Biochemist: The target is 1,4-dihydroxy-2-naphthoyl-CoA hydrolase from Bacteroides.

Target sequence: MGNLGIQYTYASSGRIEAVMPVDKRTRQPFGILHGGATLALAETVAGMGSILICEPDEIIVGMQVSGNHLSSAHEGDTVRAVGTIIHKGRSSHVWNVDVFTSTDKLISSIRVVNSVLKKK

Starting nanobody, numbered sequentially along its chain: QVQLQESGGGLVQAGGSLRLSCAASGTTFSENSMGWYRQAPGKERELVAGIFTNGSLIYADSVKSRFTISRDNAKNTVYLQMNSLKPEDTAVYYCAAIMDGPVPTSYWGQGTQVTVSS

Predicted structure:
């Protein structure tokens, strides 16, 4: 989390928001201007969202991340992720994570599924 | 073994203040995100305040400006300063720690009762 500069800015039951700078850590050489870094951000945000709302006897394990990359952000910008829970089930949480530029342009819309397991 | 112990709860009149403490053993707080939760009878547990490993702070809207979370890593302790208490703040307050990892792990205290009388 600190390696990508992610900072949480809001959390409540079923909603979590964070910001992430676009710099060398999040861009080339991996084509991350529109892809890999936004997926990592979404996984991170949804994972924390699930941890914050799960029961004391539960653990959260990432299961699937999928989404649409609609546009790019450029180095020097700070993107904002908005995670909203769609389904809080006994064995899974489904989050939608939308990622915006600093000018509120939607650049990615990502679905994250987390498995909910019981501690022994 | 990670253990969390809350203290500082009790009965207080509306408008009063309390300071909750949560001490940890078996882990180092600097490696954990910490949170305070509360649960009133018949209600779901809710996040009240959180402090993340990177120093970010989060508060529930209902307690913003009245409650302050802080931590003292040298004492392995997290605090919740609760000012301007209202009867609606009556609940059992729980401290929680989240240890990051491939399978993130949470640890919880047993809770401390806060009762705010009118």
């Amino acid at each position: 989390m600190g390696n990508l500069g992610i900072q949480y800015t809001y959390a409540s039951s079923g909603r979590i928001e964070a910001v992430m700078p676009v710099d060398k850590r999040t861009r080339q050489p991996f084509g991350i201007l529109h892809g890999g870094a936004t997926l990592a951000l979404a996984e991170t945000v949804a994972g924390m969202g699930s941890i914050l709302i799960c029961e004391p006897d539960e653990i959260i394990v990432g299961m699937q991340v999928s989404g649409n990359h609609l546009s790019s952000a450029h180095e020097g910008d700070t993107v904002r992720a908005v995670g909203t829970i769609i389904h809080k089930g006994r064995s899974s949480h489904v989050w939608n994570v939308d990622v915006f530029t600093s000018t509120d342009k939607l650049i990615s819309s990502i679905r994250v599924v987390n498995s909910v397991l019981k501690k022994k | 073994q990670v253990q969390l112990q809350e203290s500082g709860g009790g009965l207080v009149q509306a408008g009063g203040s309390l300071r909750l403490s949560c001490a940890a053993s078996g882990t180092t707080f600097s490696e954990n995100s910490m949170g305070w939760y509360r649960q009133a009878p018949g209600k779901e547990r809710e996040l009240v305040a959180g402090i993340f490993t990177n120093g970010s702070l989060i508060y529930a809207d209902s307690v913003k400006s009245r409650f302050t979370i802080s931590r003292d890593n040298a004492k392995n302790t997290v605090y919740l300063q609760m000012n301007s208490l209202k009867p609606e703040d009556t609940a059992v307050y729980y401290c929680a720690a989240i240890m990051d990892g491939p399978v993130p792990t949470s640890y919880w205290g047993q809770g401390t009762q806060v009762t705010v009388s009118s």

Structural biologist: All the structures and binding outcomes here are computational predictions, and none has been measured.

Biochemist: What does F52→I/P104→M do for the nanobody in the first round?

Structural biologist: Predicted affinity is higher, so this becomes the template. In CDR3, proline touched only target I51; methionine also reaches helix residues G47 and M48 and forms a backbone hydrogen bond with target I60, plausibly using the amide hydrogen that proline lacks. In CDR2, I52 keeps phenylalanine's contacts with target Y8 and M48. Neither edit can take sole credit.

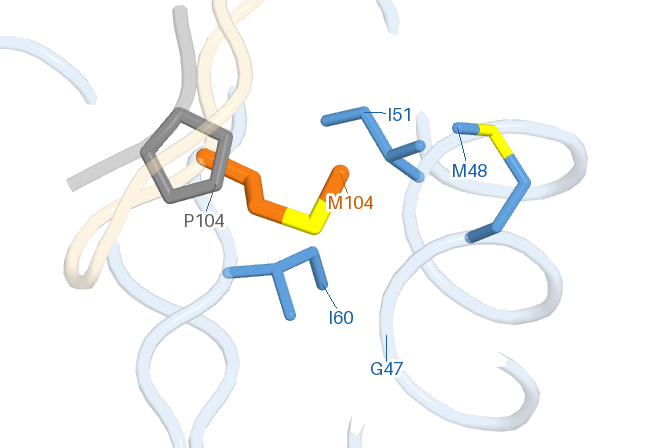
P104→M beside target G47, M48, I51 and I60, with the old side chain gray, the new one orange and target residues blue. Each close-up shows one of several predicted models, with close polar atoms joined by dashes; the text goes by what most predictions agree on, which may be fewer bonds.

Biochemist: What about N54→S/I58→V/M104→I?

Structural biologist: Predicted affinity is lower. Binder S54 loses asparagine's hydrogen bond to the target I6 backbone, V58 lets go of target Y8, and I104 trades packing against target M48 for I60. Any of these could contribute.

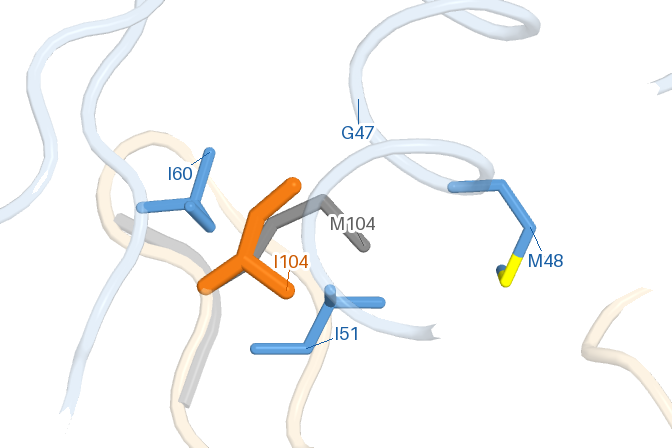
M104→I with target G47, M48, I51 and I60.

Biochemist: And I58→V alone?

Structural biologist: Predicted affinity is about the same, so the template stays. Valine still meets target Y8 and A11 and adds Y10, suggesting that this strand accepts a slightly smaller branched side chain.

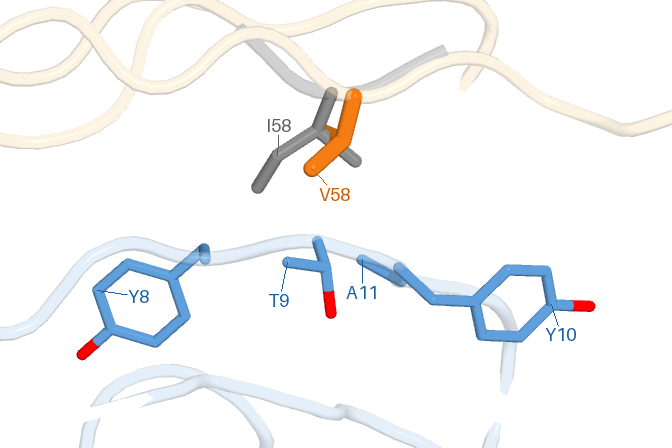
I58→V along target Y8, T9, Y10 and A11.

Biochemist: How does M104→W fare?

Structural biologist: It gives higher predicted affinity and joins the template. Tryptophan keeps the contacts with target G47, M48 and I51 and the backbone bond to I60, and now packs against I60 too, although binder V103 loses target I59. Glycine has no side chain, so the helix probably offers room at G47 that a broad ring fills better than methionine.

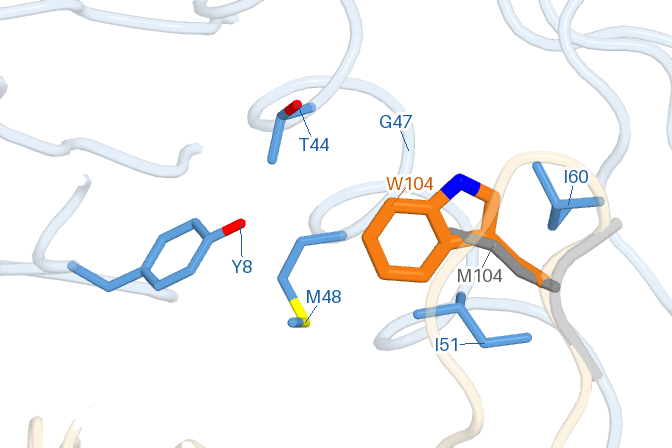
M104→W among target T44, G47, M48, I51 and I60.

Biochemist: What happens with S56→D/I98→G?

Structural biologist: Predicted affinity is much lower, and no reliable binding pose emerges. In the template, S56 lies against target Y8 and hydrogen-bonds to its backbone, while I98 meets target I51. Burying a charge or removing a hydrophobic side chain could each be costly.

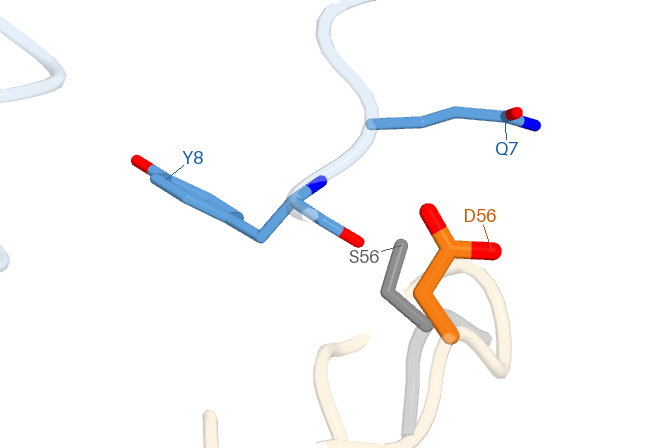
S56→D overlaid on the template's pose, near target Q7 and Y8.

Biochemist: And E31→D/S33→D/I58→V?

Structural biologist: That round ends with far lower predicted affinity. In CDR1, position 31 still has no lasting contact and 33 still only grazes target M48; binder V58 adds target Y8. The losses appear in the framework: Y37 loses its hydrogen bond to target L52, L47 its packing there, and R45 its salt bridge to target E55. The edited residues' own contacts don't explain this.

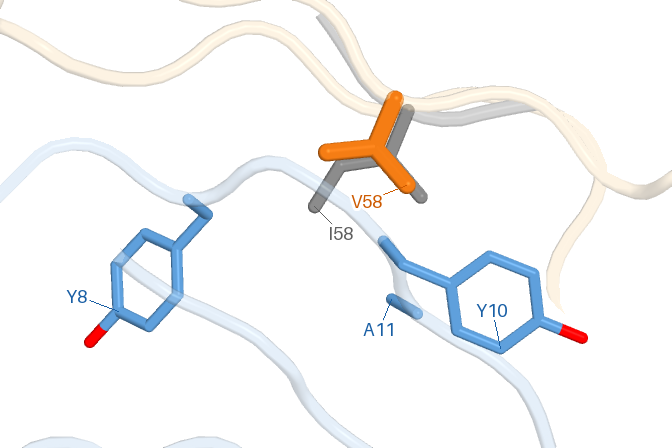
I58→V beside target Y8, Y10 and A11.

Biochemist: What does S33→D do by itself?

Structural biologist: It lowers predicted affinity. Aspartate presses against target M48, which serine only brushed, while binder I52 loses M48 and R45 loses its salt bridge. A carboxylate probably suits this hydrophobic spot poorly, which may explain part of the previous round.

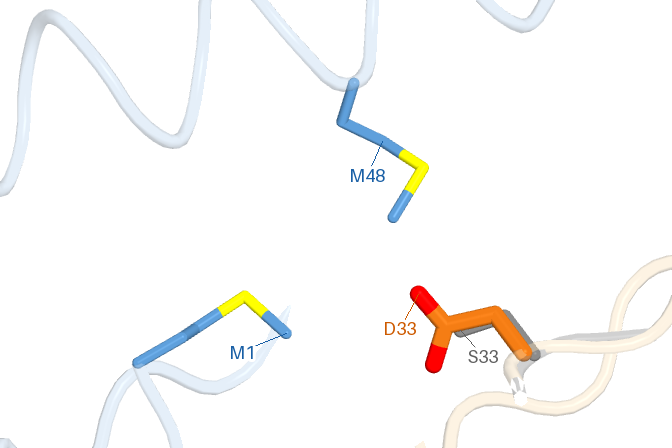
S33→D with target M1 and M48.

Biochemist: How about D100→N?

Structural biologist: Predicted affinity is essentially unchanged, and the template keeps D100. Both side chains merely skim target M48, so the charge seems to matter little here.

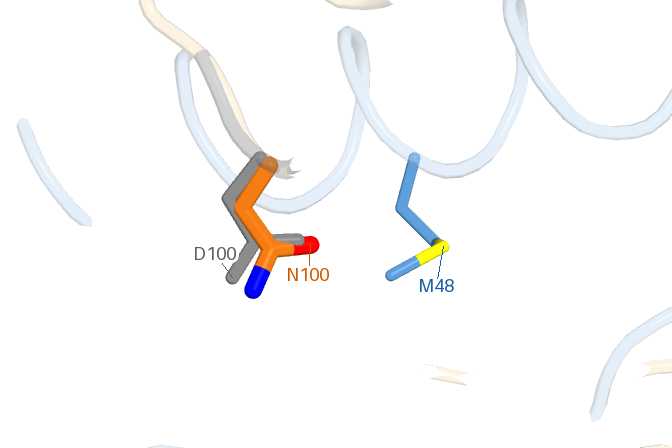
D100→N near target M48.

Biochemist: What comes of S56→E/Y107→N?

Structural biologist: Much lower predicted affinity. Glutamate keeps the bond to the target Y8 backbone but shifts its packing from Y8 to Q7, and binder I52 loses target M48. Position 107 stays at the edge of target K119. These modest changes don't fully account for so large a drop.

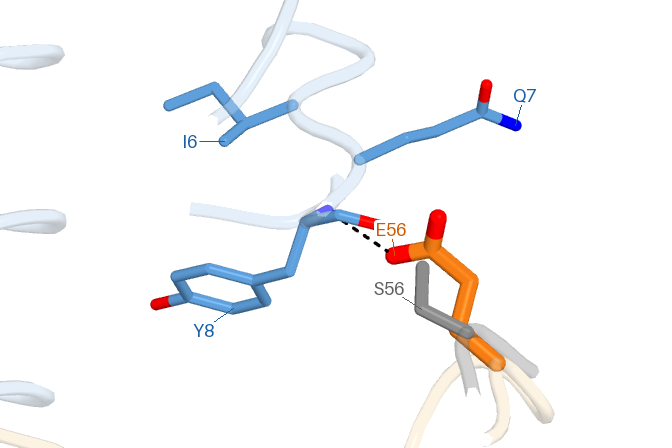
S56→E beside target I6, Q7 and Y8.

Biochemist: And V103→I/W104→E?

Structural biologist: Predicted affinity is far lower. Binder I103 adds target I59 to its V61 contact, but E104 stops packing against target M48 and I60, though the backbone bond survives. Replacing a large ring with a charge on this nonpolar surface is the likelier cause.

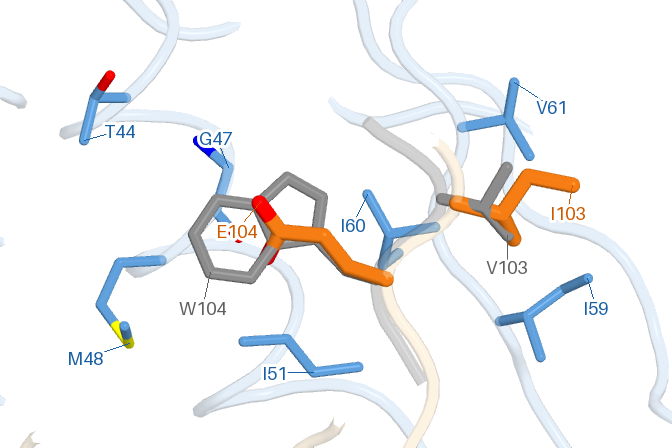
V103→I/W104→E with target G47, M48, I51, I59, I60 and V61.

Biochemist: Where does I52→L/P102→R/T105→V lead?

Structural biologist: To much lower predicted affinity, with no dependable pose. In the template, I52 touches target Y8 and M48, T105 touches target I59, and P102 skirts that same strand. Losing proline might loosen CDR3, but the three effects can't be separated.

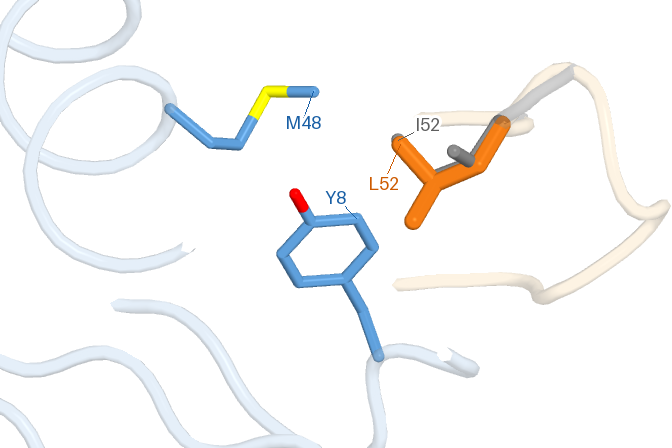
I52→L overlaid on the template's pose, beside target Y8 and M48.

Biochemist: What about D100→E/W104→Q/S106→E?

Structural biologist: Here too predicted affinity is far lower, and the binder can't be placed with confidence. The edits remove the ring that covered the target helix and add a charge at 106, whose backbone bonded to target K119. Either seems more disruptive than lengthening the peripheral D100.

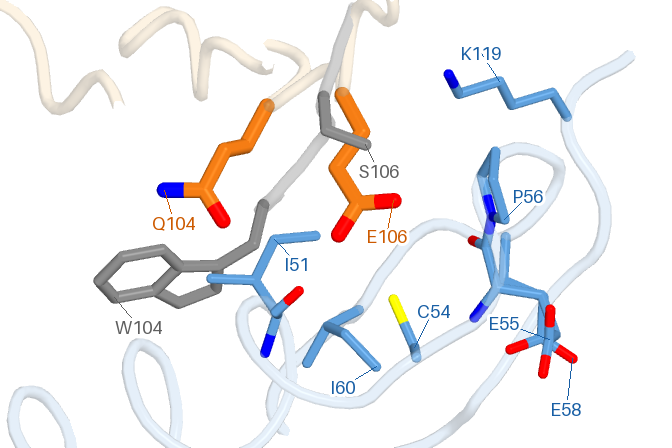
W104→Q/S106→E overlaid on the template's pose, near target I51, I60 and K119.

Biochemist: How does I58→V/V103→I/W104→F compare?

Structural biologist: Its predicted affinity is lower. Phenylalanine keeps all of tryptophan's partners, while binder V58 adds target Y10 and I103 adds target I59, so the contacts offer no clear explanation. Since I58→V was neutral earlier, I suspect the smaller ring fills the site less well, though V103→I could contribute.

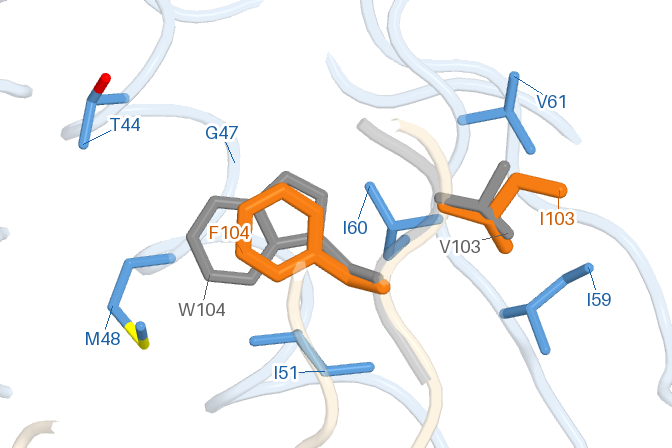
V103→I/W104→F with target G47, M48, I51, I59, I60 and V61.

Biochemist: And E31→D/I52→F/N54→S?

Structural biologist: Predicted affinity is higher, and all three edits enter the template. The restored F52 meets target Y8 and M48 as isoleucine did, S54 exchanges the bond to target I6 for packing against Q7, and D31 makes no stable contact. Binder I58 gains target T9 and Y10, and I98 gains target M48, although S56 stops packing against Y8. CDR2 may sit better overall, but no single edit is isolated.

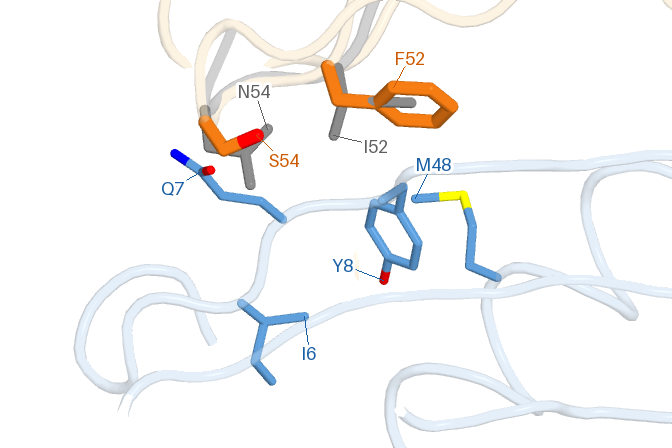
I52→F/N54→S beside target I6, Q7, Y8 and M48.

Biochemist: What does I98→M do?

Structural biologist: Predicted affinity comes out lower. Isoleucine spans target M48, I51 and L52, whereas methionine retains only I51; binder I58 also loses target Y8. A compact, branched side chain seems to fit this helix face better than a flexible one.

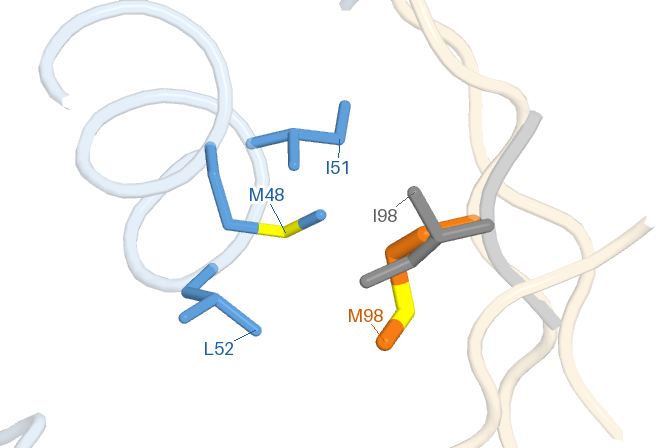
I98→M against target M48, I51 and L52.

Biochemist: How about F52→L/I58→V/S106→F?

Structural biologist: Much lower predicted affinity, without a trustworthy pose. Template F52 and I58 cover target M48 and the strand from Y8 to A11, and S106 sits against target I51, where phenylalanine might crowd. Both rounds with leucine at 52 lack a reliable pose, but each includes other edits.

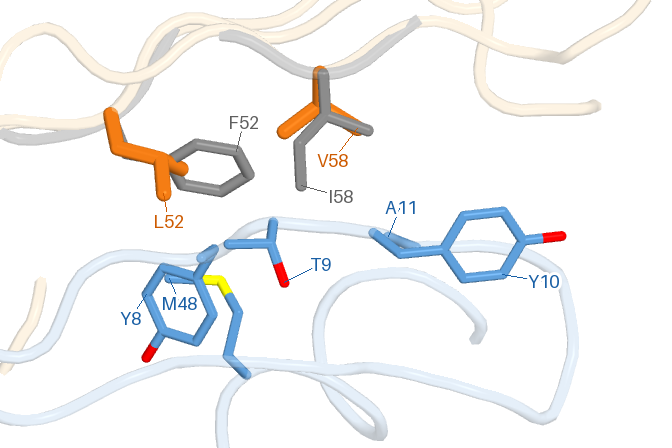
F52→L/I58→V overlaid on the template's pose, with target Y8 to A11 and M48.

Biochemist: What follows from F52→V/V103→F/W104→Y?

Structural biologist: Predicted affinity is far lower. Tyrosine loses tryptophan's contacts with target T44 and M48. Binder V52 keeps its partners and F103 adds target I59, but S54 loses target Q7 and I58 loses target T9 and Y10. Smaller side chains at 52 and 104 may leave both patches less well filled.

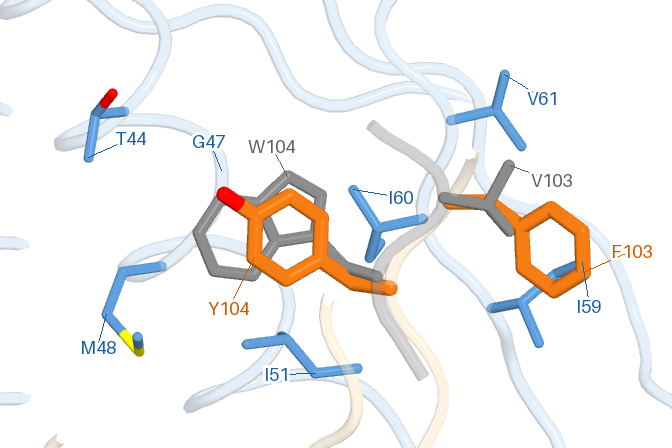
V103→F/W104→Y with target T44, M48, I51, I59, I60 and V61.

Biochemist: And S54→N/I58→L/S106→Y?

Structural biologist: This gives much lower predicted affinity. Binder N54 regains its bond to target I6 and Y106 adds one to the target I51 backbone, yet L58 keeps only target A11. The framework's hydrogen bond to target L52 and salt bridge to E55 vanish, as does binder I98's contact with L52. Bulk at 106 or altered branching at 58 may shift the binder.

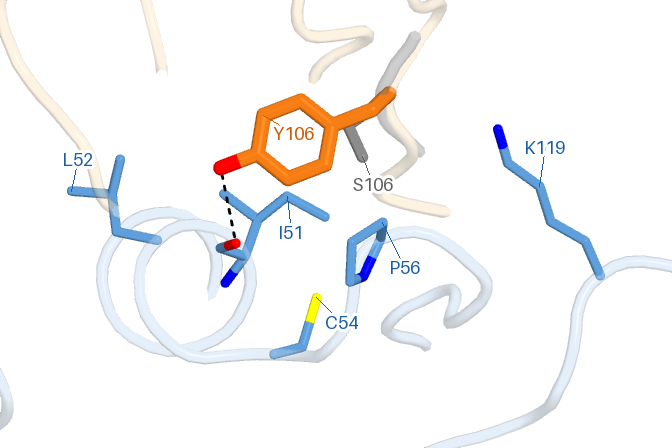
S106→Y among target I51, L52, C54, P56 and K119.

Biochemist: What about F52→A/S54→L/S106→D?

Structural biologist: Predicted affinity is far lower, despite gains that include a salt bridge from D106 to target K119 and a backbone bond from P102 to target G62. Binder A52 loses target M48, and L54 moves from target Q7 to G5. The same links to target L52 and E55 disappear as in the previous round, and the new contacts apparently can't compensate.

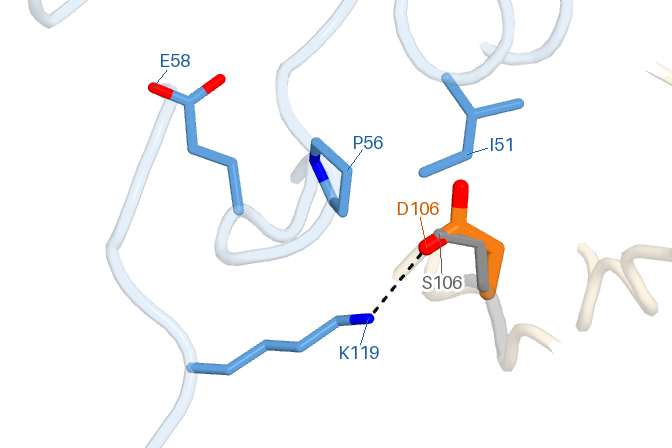
S106→D near target I51, P56, E58 and K119.

Biochemist: Which design comes out best overall?

Structural biologist: The template carrying E31→D/N54→S/P104→W, with F52 back as it began. Its predicted affinity is much higher than the starting nanobody's, and its interface is modelled with confidence.

Final sequence: QVQLQESGGGLVQAGGSLRLSCAASGTTFSDNSMGWYRQAPGKERELVAGIFTSGSLIYADSVKSRFTISRDNAKNTVYLQMNSLKPEDTAVYYCAAIMDGPVWTSYWGQGTQVTVSS

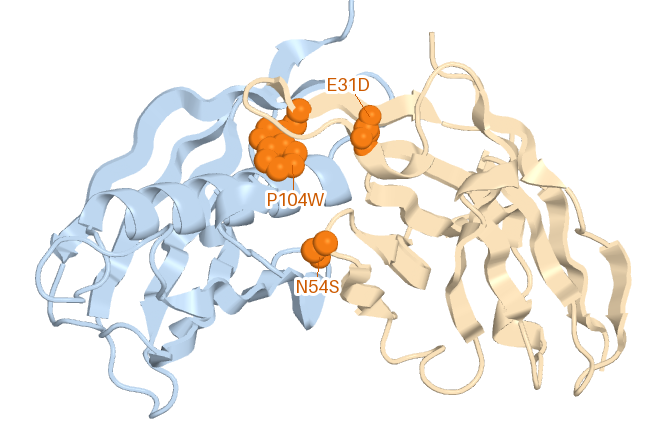
The final complex, with the target pale blue, the binder pale orange and side chains that differ from the start as orange spheres.

Biochemist: So what does this target want from a binder?

Structural biologist: The predictions favor hydrophobic cover for its helix: tryptophan at binder 104, over target T44, G47, M48 and I51 and backbone-bonded to I60, with a branched isoleucine at 98. Along the target's Q7 to A11 strand, they favor phenylalanine at binder 52, small serines at 54 and 56, and isoleucine or valine at 58, though the evidence for 52, 54 and 56 comes from combined edits. They also favor keeping serine at 106, and the framework links from Y37 and L47 to target L52 and from R45 to target E55.

They disfavor aspartate at binder 33 and methionine at 98. Combinations that put an acid at 56, shrink W104, or make 106 bulky or acidic also have lower predicted affinity, even when they add a hydrogen bond or salt bridge.